Interviewer: What is the target, and where does the antibody sit?

Designer: It is a peptidase M15B domain-containing protein from a Verrucomicrobiota bacterium. An antibody Fv covers a site made of helices and neighbouring loops. Nothing here comes from an assay: structures and binding effects are all model predictions.

Interviewer: The target sequence is: MSQAKYDERTEQHIASLQPDFADRVRQWLAECRQQGLNPYIHFGSRSIEEQRKLRQKFLAGGPKAVDPERSYHCYGRAFDWVNITDADGGDAGLAWDDDKTYAKGTHIGAQFQIVGIGSGDNDHLQDARFGTFADLPRSEFGSFPA

The starting heavy chain (HC) and light chain (LC), each numbered sequentially, are: VH: QVQLQQSGAELVRPGTSVKISCKASGYDFILQQMGWVKQRPGHGLEWIGDILPLKDNTNYNEKFKGKATLTADTSSSTAYMQLSSLTSEDSAVYFCATNNPLGSYWGQGTTLTVSS VL: DIQMTQSSSSFSVSLGDRTTITCKASEDIFPSVAWFQQKPGNAPRLLISGANRLQTGVPSRFSGSGSGKDYTLSITSLQTEDVATYYCQQQFLSPLTFGGGTKLEIK

This is the structural model for those sequences.
Amino acid sequence: MSQAKYDERTEQHIASLQPDFADRVRQWLAECRQQGLNPYIHFGSRSIEEQRKLRQKFLAGGPKAVDPERSYHCYGRAFDWVNITDADGGDAGLAWDDDKTYAKGTHIGAQFQIVGIGSGDNDHLQDARFGTFADLPRSEFGSFPA
Amino acid sequence: QVQLQQSGAELVRPGTSVKISCKASGYDFILQQMGWVKQRPGHGLEWIGDILPLKDNTNYNEKFKGKATLTADTSSSTAYMQLSSLTSEDSAVYFCATNNPLGSYWGQGTTLTVSS
Amino acid sequence: DIQMTQSSSSFSVSLGDRTTITCKASEDIFPSVAWFQQKPGNAPRLLISGANRLQTGVPSRFSGSGSGKDYTLSITSLQTEDVATYYCQQQFLSPLTFGGGTKLEIK
Repeated sequence: MSQAKYDERTEQHIASLQPDFADRVRQWLAECRQQGLNPYIHFGSRSIEEQRKLRQKFLAGGPKAVDPERSYHCYGRAFDWVNITDADGGDAGLAWDDDKTYAKGTHIGAQFQIVGIGSGDNDHLQDARFGTFADLPRSEFGSFPA
Repeated sequence: QVQLQQSGAELVRPGTSVKISCKASGYDFILQQMGWVKQRPGHGLEWIGDILPLKDNTNYNEKFKGKATLTADTSSSTAYMQLSSLTSEDSAVYFCATNNPLGSYWGQGTTLTVSS
Repeated sequence: DIQMTQSSSSFSVSLGDRTTITCKASEDIFPSVAWFQQKPGNAPRLLISGANRLQTGVPSRFSGSGSGKDYTLSITSLQTEDVATYYCQQQFLSPLTFGGGTKLEIK
């Protein structure tokens, strides 16, 4: 995949976020680039139905997943990212296992009120303005830009 | 009101195992990484490891691999640390803690005494 | 592993004086440093995160600074309640190592 294609998909995912959060994610992205990172945002908002399917798989013995009401992705308040090391290298050009790079991105996020949930899920960042799912605006549940 | 409530003090014999609990309330336990810290008199603070309950992902300080086992029970919002093959070197106060750049909450500590 | 070194294990300081506690990392930690205060019988209390972000409820006489490998915690106008042991912790890469601690005492 080319750099231009990664940029297109990154913008699509940012555009799926709540507008105020999307603005801070764009600032985070610009700062990352200034510090020598090249993030690819590979996921943004998640529909209630998509999260419900993940929850159903968990209840059937699969990977853990929270109810849709507890997922910041379902409010347009979370994104997943990976650093591009070689835009022409396909999956091998993405730094999926680079803990140092994820730690840099998380540290940069703090100045834009963007926070991770721990190194156990490195690529996940979310809106720090909401400390728990109970603080998320109910009007945003399943209601975010396409 | 985030609260981390640890299990009580333990007095145990060498060669046994112990399981220390940390019950969380006031936040979404499954979505926050929980760390464990050892403190011996004169040795300061040592990070043991952490667990993210959402994915059951654990990280261990190499020094504690094989000594400590971290688990989480999402139905009870409780994290556990099991210490095995206990020796006098394991006598310490153990803390659970949530750590992130925007805030930190710590349990009250659990004193473990390993005595022959 | 990233090592954190606090060069002094203890200081004796007069009330009202300015005090600094230093912490050195073995590699660049991109100001991912926390400072903790611990009094006997208590859990550590977070004072500073991100090298310089003062936590809510912490007196403004505490401040932090540093970059790269070198970090400091400063206490201006030392008070009796500041008698404690202070730890730095790097929060950049696992294992999230602590410094050895610096005990502050009143002259």

We call the best design so far the template and compare each variant with it. What does HC P53F + HC N57F do?

Designer: The HC Pro53 backbone hydrogen-bonds to target Lys64, and HC Asn57 to the backbone of target Gly120. The variant is predicted to bind much more weakly, with no reliable pose. Two bulky rings may crowd this close approach.

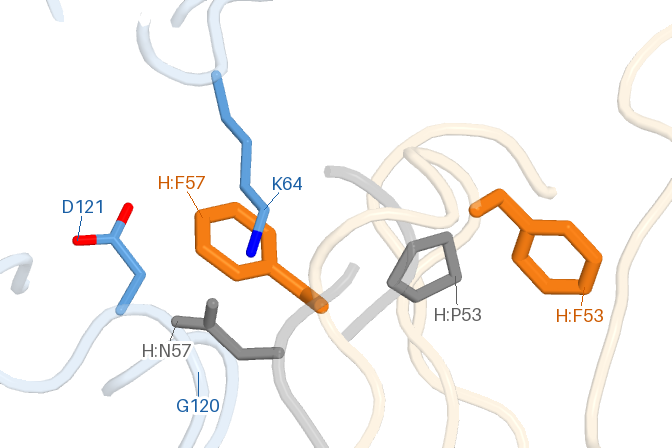
HC N57F + HC P53F near target Lys64, Gly120 and Asp121, with old side chains gray, new ones orange and target residues blue. In every panel, a dashed line is a polar contact in that particular model; some don't hold up in repeat predictions, and the text doesn't count them.

Interviewer: And HC L102I + LC E27M?

Designer: HC Leu102 has no steady contact, while LC Glu27 forms a salt bridge with target Lys100. Predicted binding is far weaker, and the pose is uncertain. Methionine cannot pair with a charge, but the altered shape at HC 102 could also matter.

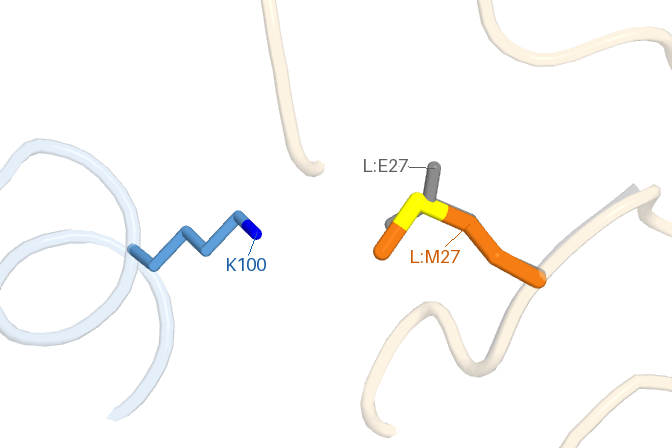
LC E27M beside target Lys100.

Interviewer: What about HC L31P + HC L52I?

Designer: HC Leu31 rests on target Val66, and HC Leu52 on target Ile117, Gly120 and Asp121. This pair is predicted to bind much more weakly. No dependable complex emerges, perhaps because proline and a beta-branched residue constrain the loops.

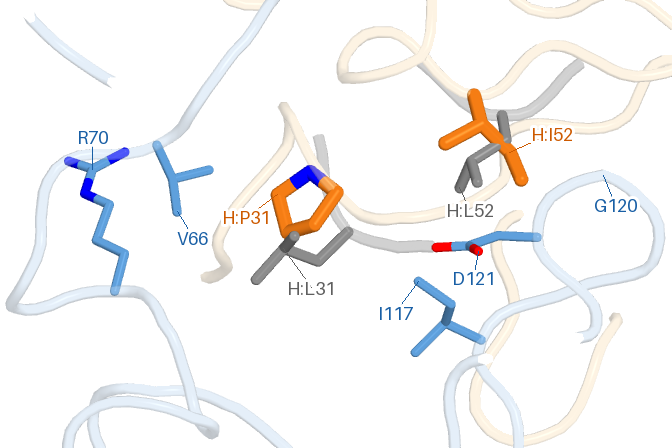
HC L52I + HC L31P near target Val66, Ile117 and Gly120.

Interviewer: Suppose we take HC L52D + HC D56N?

Designer: HC Leu52 lies against target Ile117, and HC Asp56 pairs with target Lys64. Modelled binding weakens sharply, leaving no clear pose. Plausibly it hurts to put an acid near target Asp121 while removing one that meets a lysine.

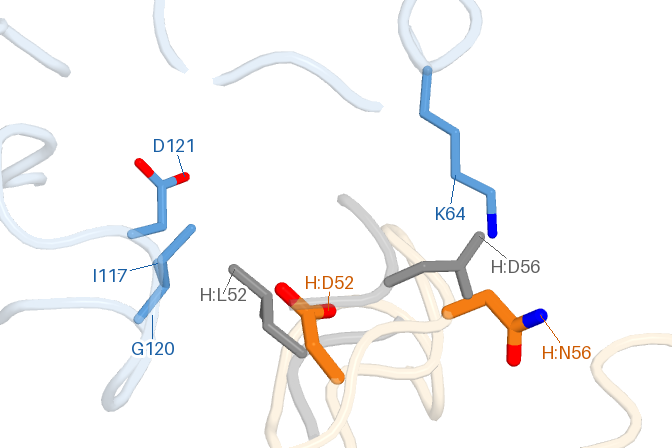
HC L52D + HC D56N with target Lys64, Ile117 and Asp121.

Interviewer: How does HC L54F + LC F92L fare?

Designer: HC Leu54 leans on target Lys64, and LC Phe92 covers target Lys100, Ala103 and Lys104. The variant is predicted to bind far more weakly and cannot be placed confidently. Lysine stems offer nonpolar surface, which leucine may cover less well than a ring.

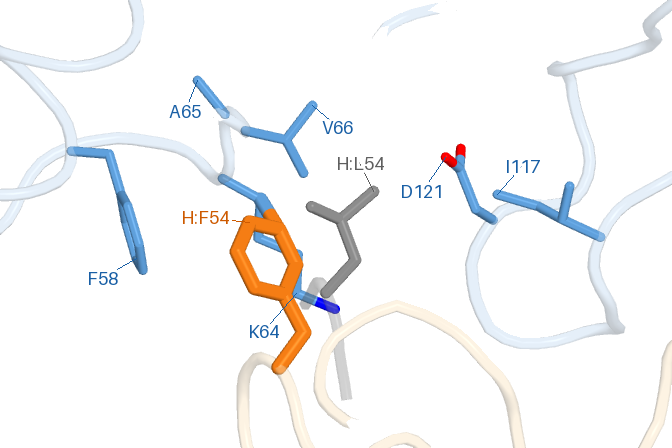
HC L54F near target Lys64, Val66 and Ile117.

Interviewer: What happens with HC Y27L + LC F92S?

Designer: HC Tyr27 only grazes target Thr132, whereas LC Phe92 covers that helical patch. Binding is expected to be much weaker, with no trustworthy pose. Small, polar serine probably leaves the patch bare, though the tyrosine may also support its own loop.

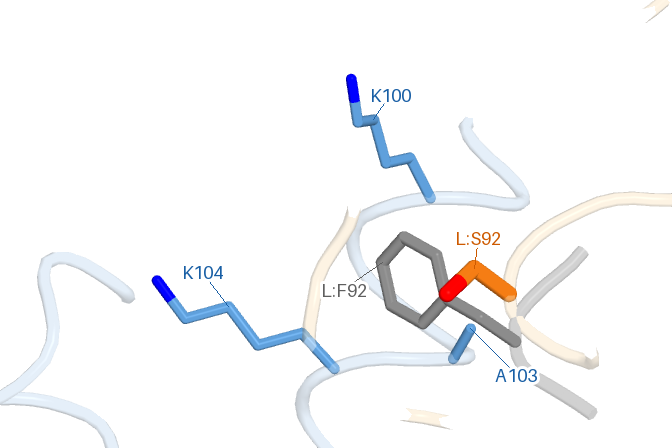
LC F92S facing target Lys100, Ala103 and Lys104.

Interviewer: And HC L31F + HC P53N?

Designer: HC Leu31 touches target Val66, and the HC Pro53 backbone bonds to target Lys64. The prediction is much weaker binding, without a settled pose. Proline may hold CDR-H2 in shape, which would also fit its earlier replacement by phenylalanine.

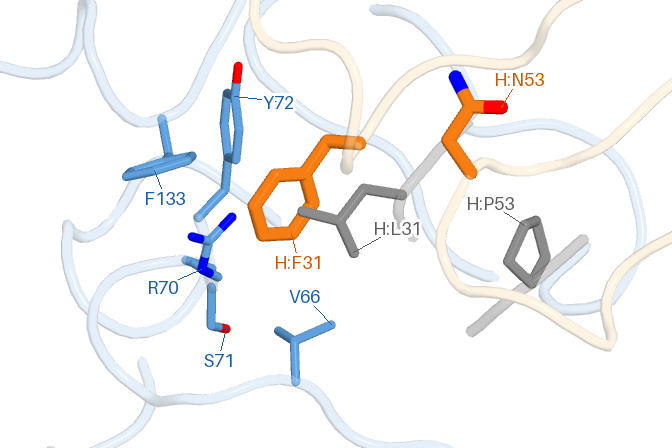
HC L31F + HC P53N near target Val66, Arg70 and Tyr72.

Interviewer: What of HC L54V + LC F30I?

Designer: HC Leu54 contacts target Lys64. LC Phe30 lies on target Lys104 and His107, its backbone bonding to the histidine. Predicted binding is about unchanged, so the template stays. The valine makes only glancing contacts and the LC Glu27 salt bridge goes, but the isoleucine covers target Ala103, Lys104 and His107, perhaps compensating.

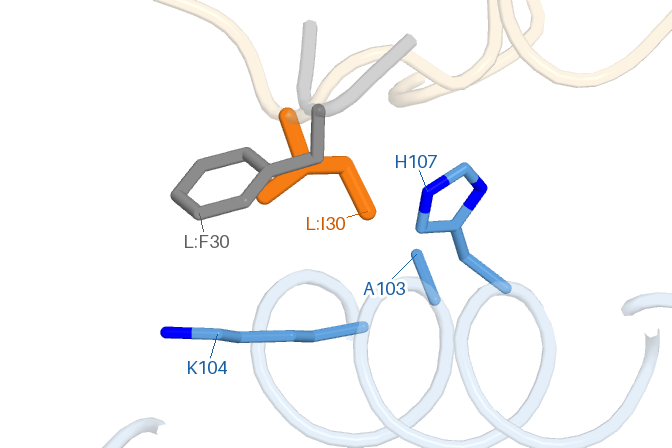
LC F30I against target Ala103, Lys104 and His107.

Interviewer: How about HC L54M + HC D56Y?

Designer: Both original residues engage target Lys64, by packing and by charge respectively. This variant is predicted to bind far more weakly, and its placement is unresolved. As with D56N, losing the acid is a possible cause.

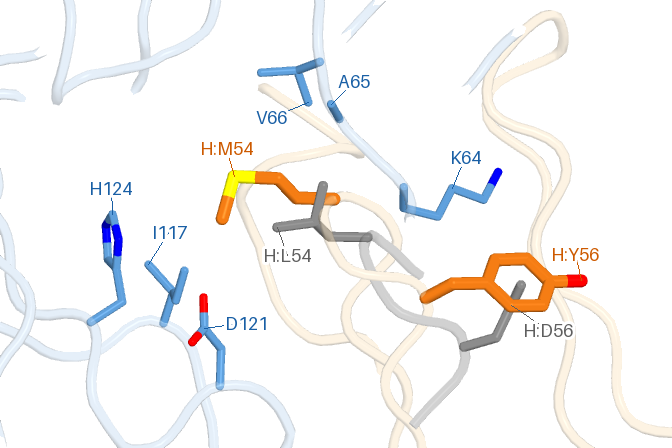
HC L54M + HC D56Y around target Lys64, Val66 and Asp121.

Interviewer: What does HC I30L + LC S32A do?

Designer: HC Ile30 sits on target Val66, and LC Ser32 hydrogen-bonds to target His107. The pair is predicted to bind much more tightly and becomes the template. The leucine still meets Val66, and the alanine nestles against His107. HC Leu31 reaches target Ile117, and HC Asp28 trades its salt bridge with target Arg70 for hydrogen bonds to target Thr132 and the Phe133 backbone. HC Gln33 loses bonds to the target backbone. The Fv may seat better overall, but neither mutation can be credited alone.

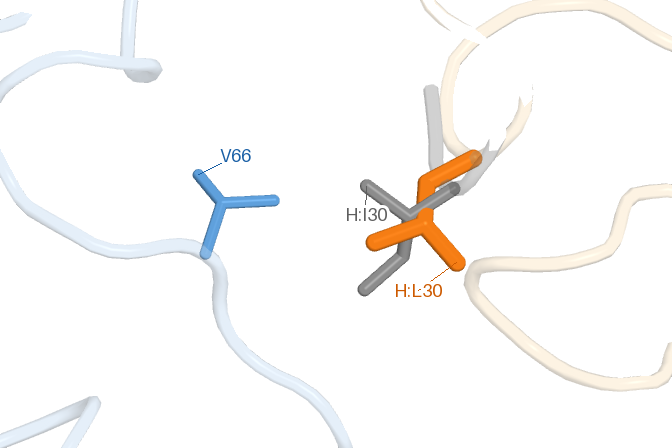
HC I30L beside target Val66.

Interviewer: From there, what about HC Q32R + HC M34L?

Designer: HC Gln32 brushes target Ile117, and HC Met34 has no lasting contact. Computed binding is much weaker. The arginine only skims target Ile117 and Gly131, and the leucine adds no contact. HC Asp28 leaves target Thr132 and returns to Arg70, suggesting that CDR-H1 shifts.

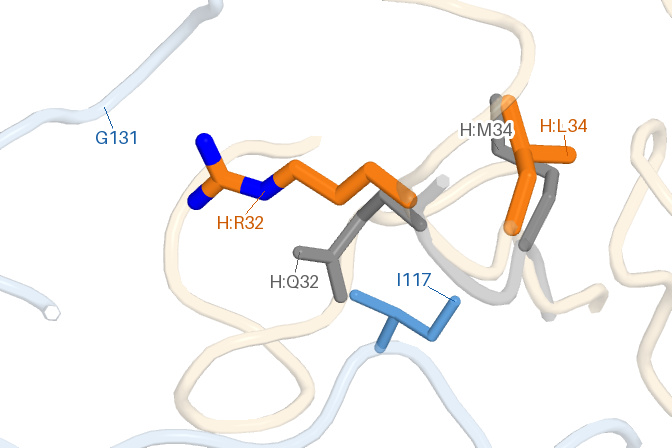
HC Q32R + HC M34L with target Ile117 and Gly131.

Interviewer: And LC F30H + LC S94D?

Designer: LC Phe30 now spans target Gln35, Lys104, His107 and Ile108, while LC Ser94 lightly touches target Ser119. The variant is predicted to bind much more weakly, with no credible pose. Histidine may be too polar for that patch, or the added acid unwelcome.

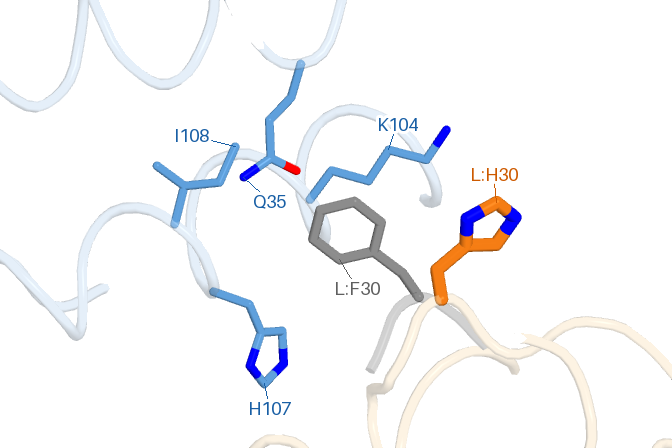
LC F30H, laid onto the template's pose, near target Gln35, Lys104, His107 and Ile108.

Interviewer: What comes of HC N59S + LC A32G?

Designer: HC Asn59 hydrogen-bonds to target Ser119, and LC Ala32 presses on target His107. Predicted binding drops steeply. The serine makes no steady contact, and the glycine hardly reaches His107. HC Pro101 and HC Leu102 also lose their packing on that helix, so both replacements may simply be too short.

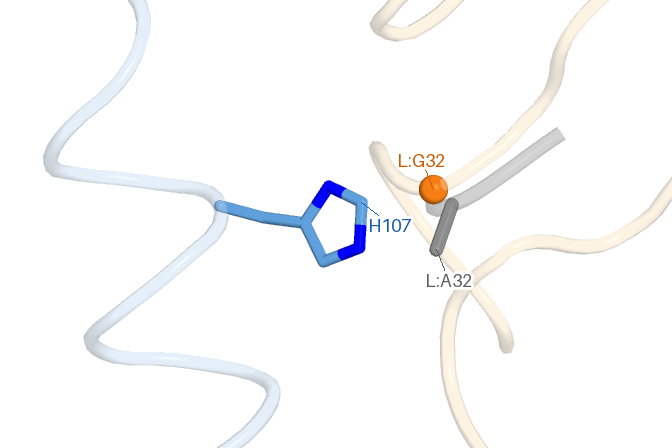
LC A32G beside target His107.

Interviewer: What about HC N99Y + LC N52S?

Designer: Neither asparagine has a steady target contact. The variant is predicted to bind more tightly and is carried forward as the template. The new residues make no steady contact either, so the effect is presumably indirect. HC Asn57 and HC Gln33 gain bonds to target Ser119's side chain and backbone respectively, while salt bridges from HC Lys55 and LC Glu27 disappear.

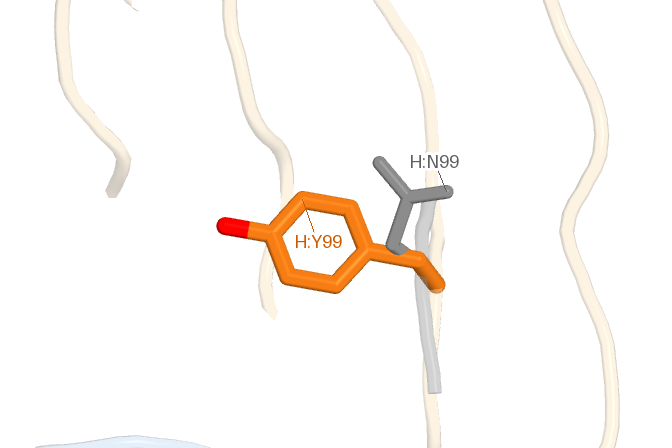
HC N99Y, with no target residue close enough to draw.

Interviewer: And HC L102D + LC F92L?

Designer: HC Leu102 now rests on target Ala110 and Val115, and LC Phe92 on target Lys100, Ala103 and Lys104. Together the mutations are predicted to bind much more weakly. The aspartate scarcely meets Ala110, and the leucine misses Ala103. A charge likely suits that nonpolar spot poorly, and HC Asn57 also loses its bonds to target Ser119.

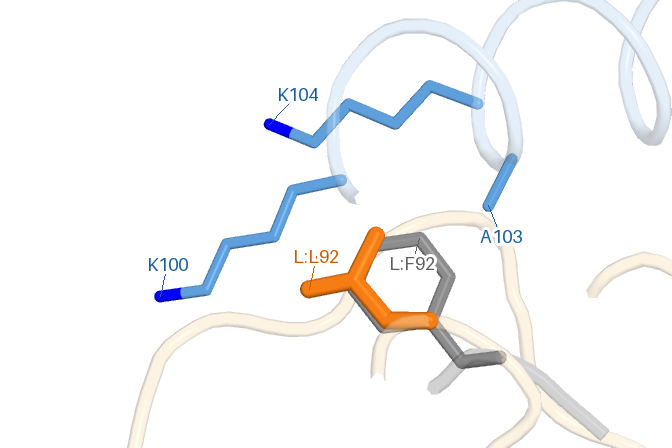
LC F92L against target Lys100, Ala103 and Lys104.

Interviewer: How does HC L31F + HC L102Y compare?

Designer: HC Leu31 contacts target Ile117, and HC Leu102 target Ala110 and Val115. Modelled binding is far weaker. Yet the phenylalanine adds target Val66, and the tyrosine bonds to the Ala110 backbone and touches target Gln113, Val115 and Ala128. The extra bulk may displace neighbours, since HC Asp28 and HC Asn57 lose hydrogen bonds.

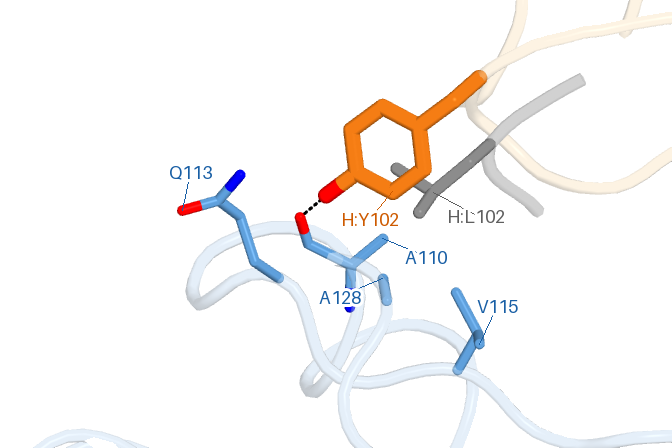
HC L102Y among target Ala110, Gln113, Val115 and Ala128.

Interviewer: What about HC L31V + LC F30L?

Designer: HC Leu31 sits on target Ile117, and LC Phe30 spans target Gln35, Lys104, His107 and Ile108. This variant is predicted to bind much more weakly. The valine only grazes target Val66 and Ile117, and the leucine keeps just Lys104 and His107. Reduced coverage may explain it, although isoleucine at LC 30 is tolerated in the starting design alongside HC L54V.

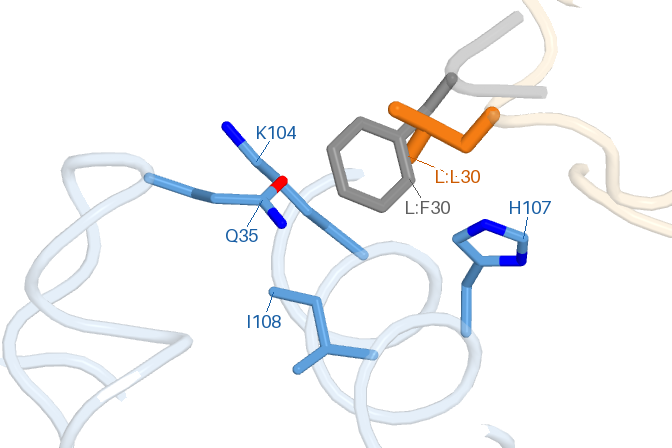
LC F30L near target Gln35, Lys104, His107 and Ile108.

Interviewer: Which design comes out best?

Designer: The one carrying HC I30L + HC N99Y + LC S32A + LC N52S. It has a confidently modelled interface and is predicted to bind much more tightly than the start: VH: QVQLQQSGAELVRPGTSVKISCKASGYDFLLQQMGWVKQRPGHGLEWIGDILPLKDNTNYNEKFKGKATLTADTSSSTAYMQLSSLTSEDSAVYFCATYNPLGSYWGQGTTLTVSS VL: DIQMTQSSSSFSVSLGDRTTITCKASEDIFPAVAWFQQKPGNAPRLLISGASRLQTGVPSRFSGSGSGKDYTLSITSLQTEDVATYYCQQQFLSPLTFGGGTKLEIK

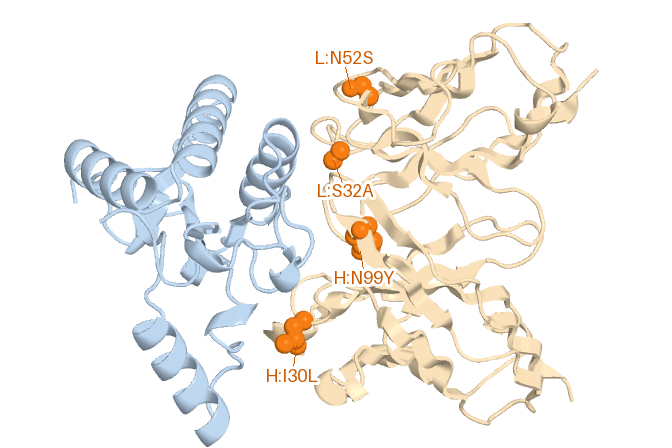
The final complex, with the target pale blue, the binder pale orange and mutated side chains as orange spheres.

Interviewer: So what does this target want from a binder?

Designer: The predictions favor well-fitted nonpolar side chains along the helical face: LC Phe92 and LC Leu93 around target Lys100, LC Phe30, LC Ala32 and HC Pro101 around target His107, and HC Leu102 on target Ala110 and Val115. Target Ile117 suits the leucines at HC 31 and 52.

At the loops they favor hydrogen bonds: HC Gln33, Asn57 and Asn59 to target Ser119, and HC Asp28 to target Thr132 and Phe133. Target Lys64 is met by HC Pro53, a nonpolar residue at HC 54 and the acid HC Asp56.

Mutations come in pairs, so individual blame is uncertain. Still, the predictions argue against charge at HC 52 or 102, resizing HC Leu31, shrinking LC Phe92 and adding aromatic bulk to CDR-H2, and against chasing extra contacts at the cost of the hydrogen bonds to the target's loops.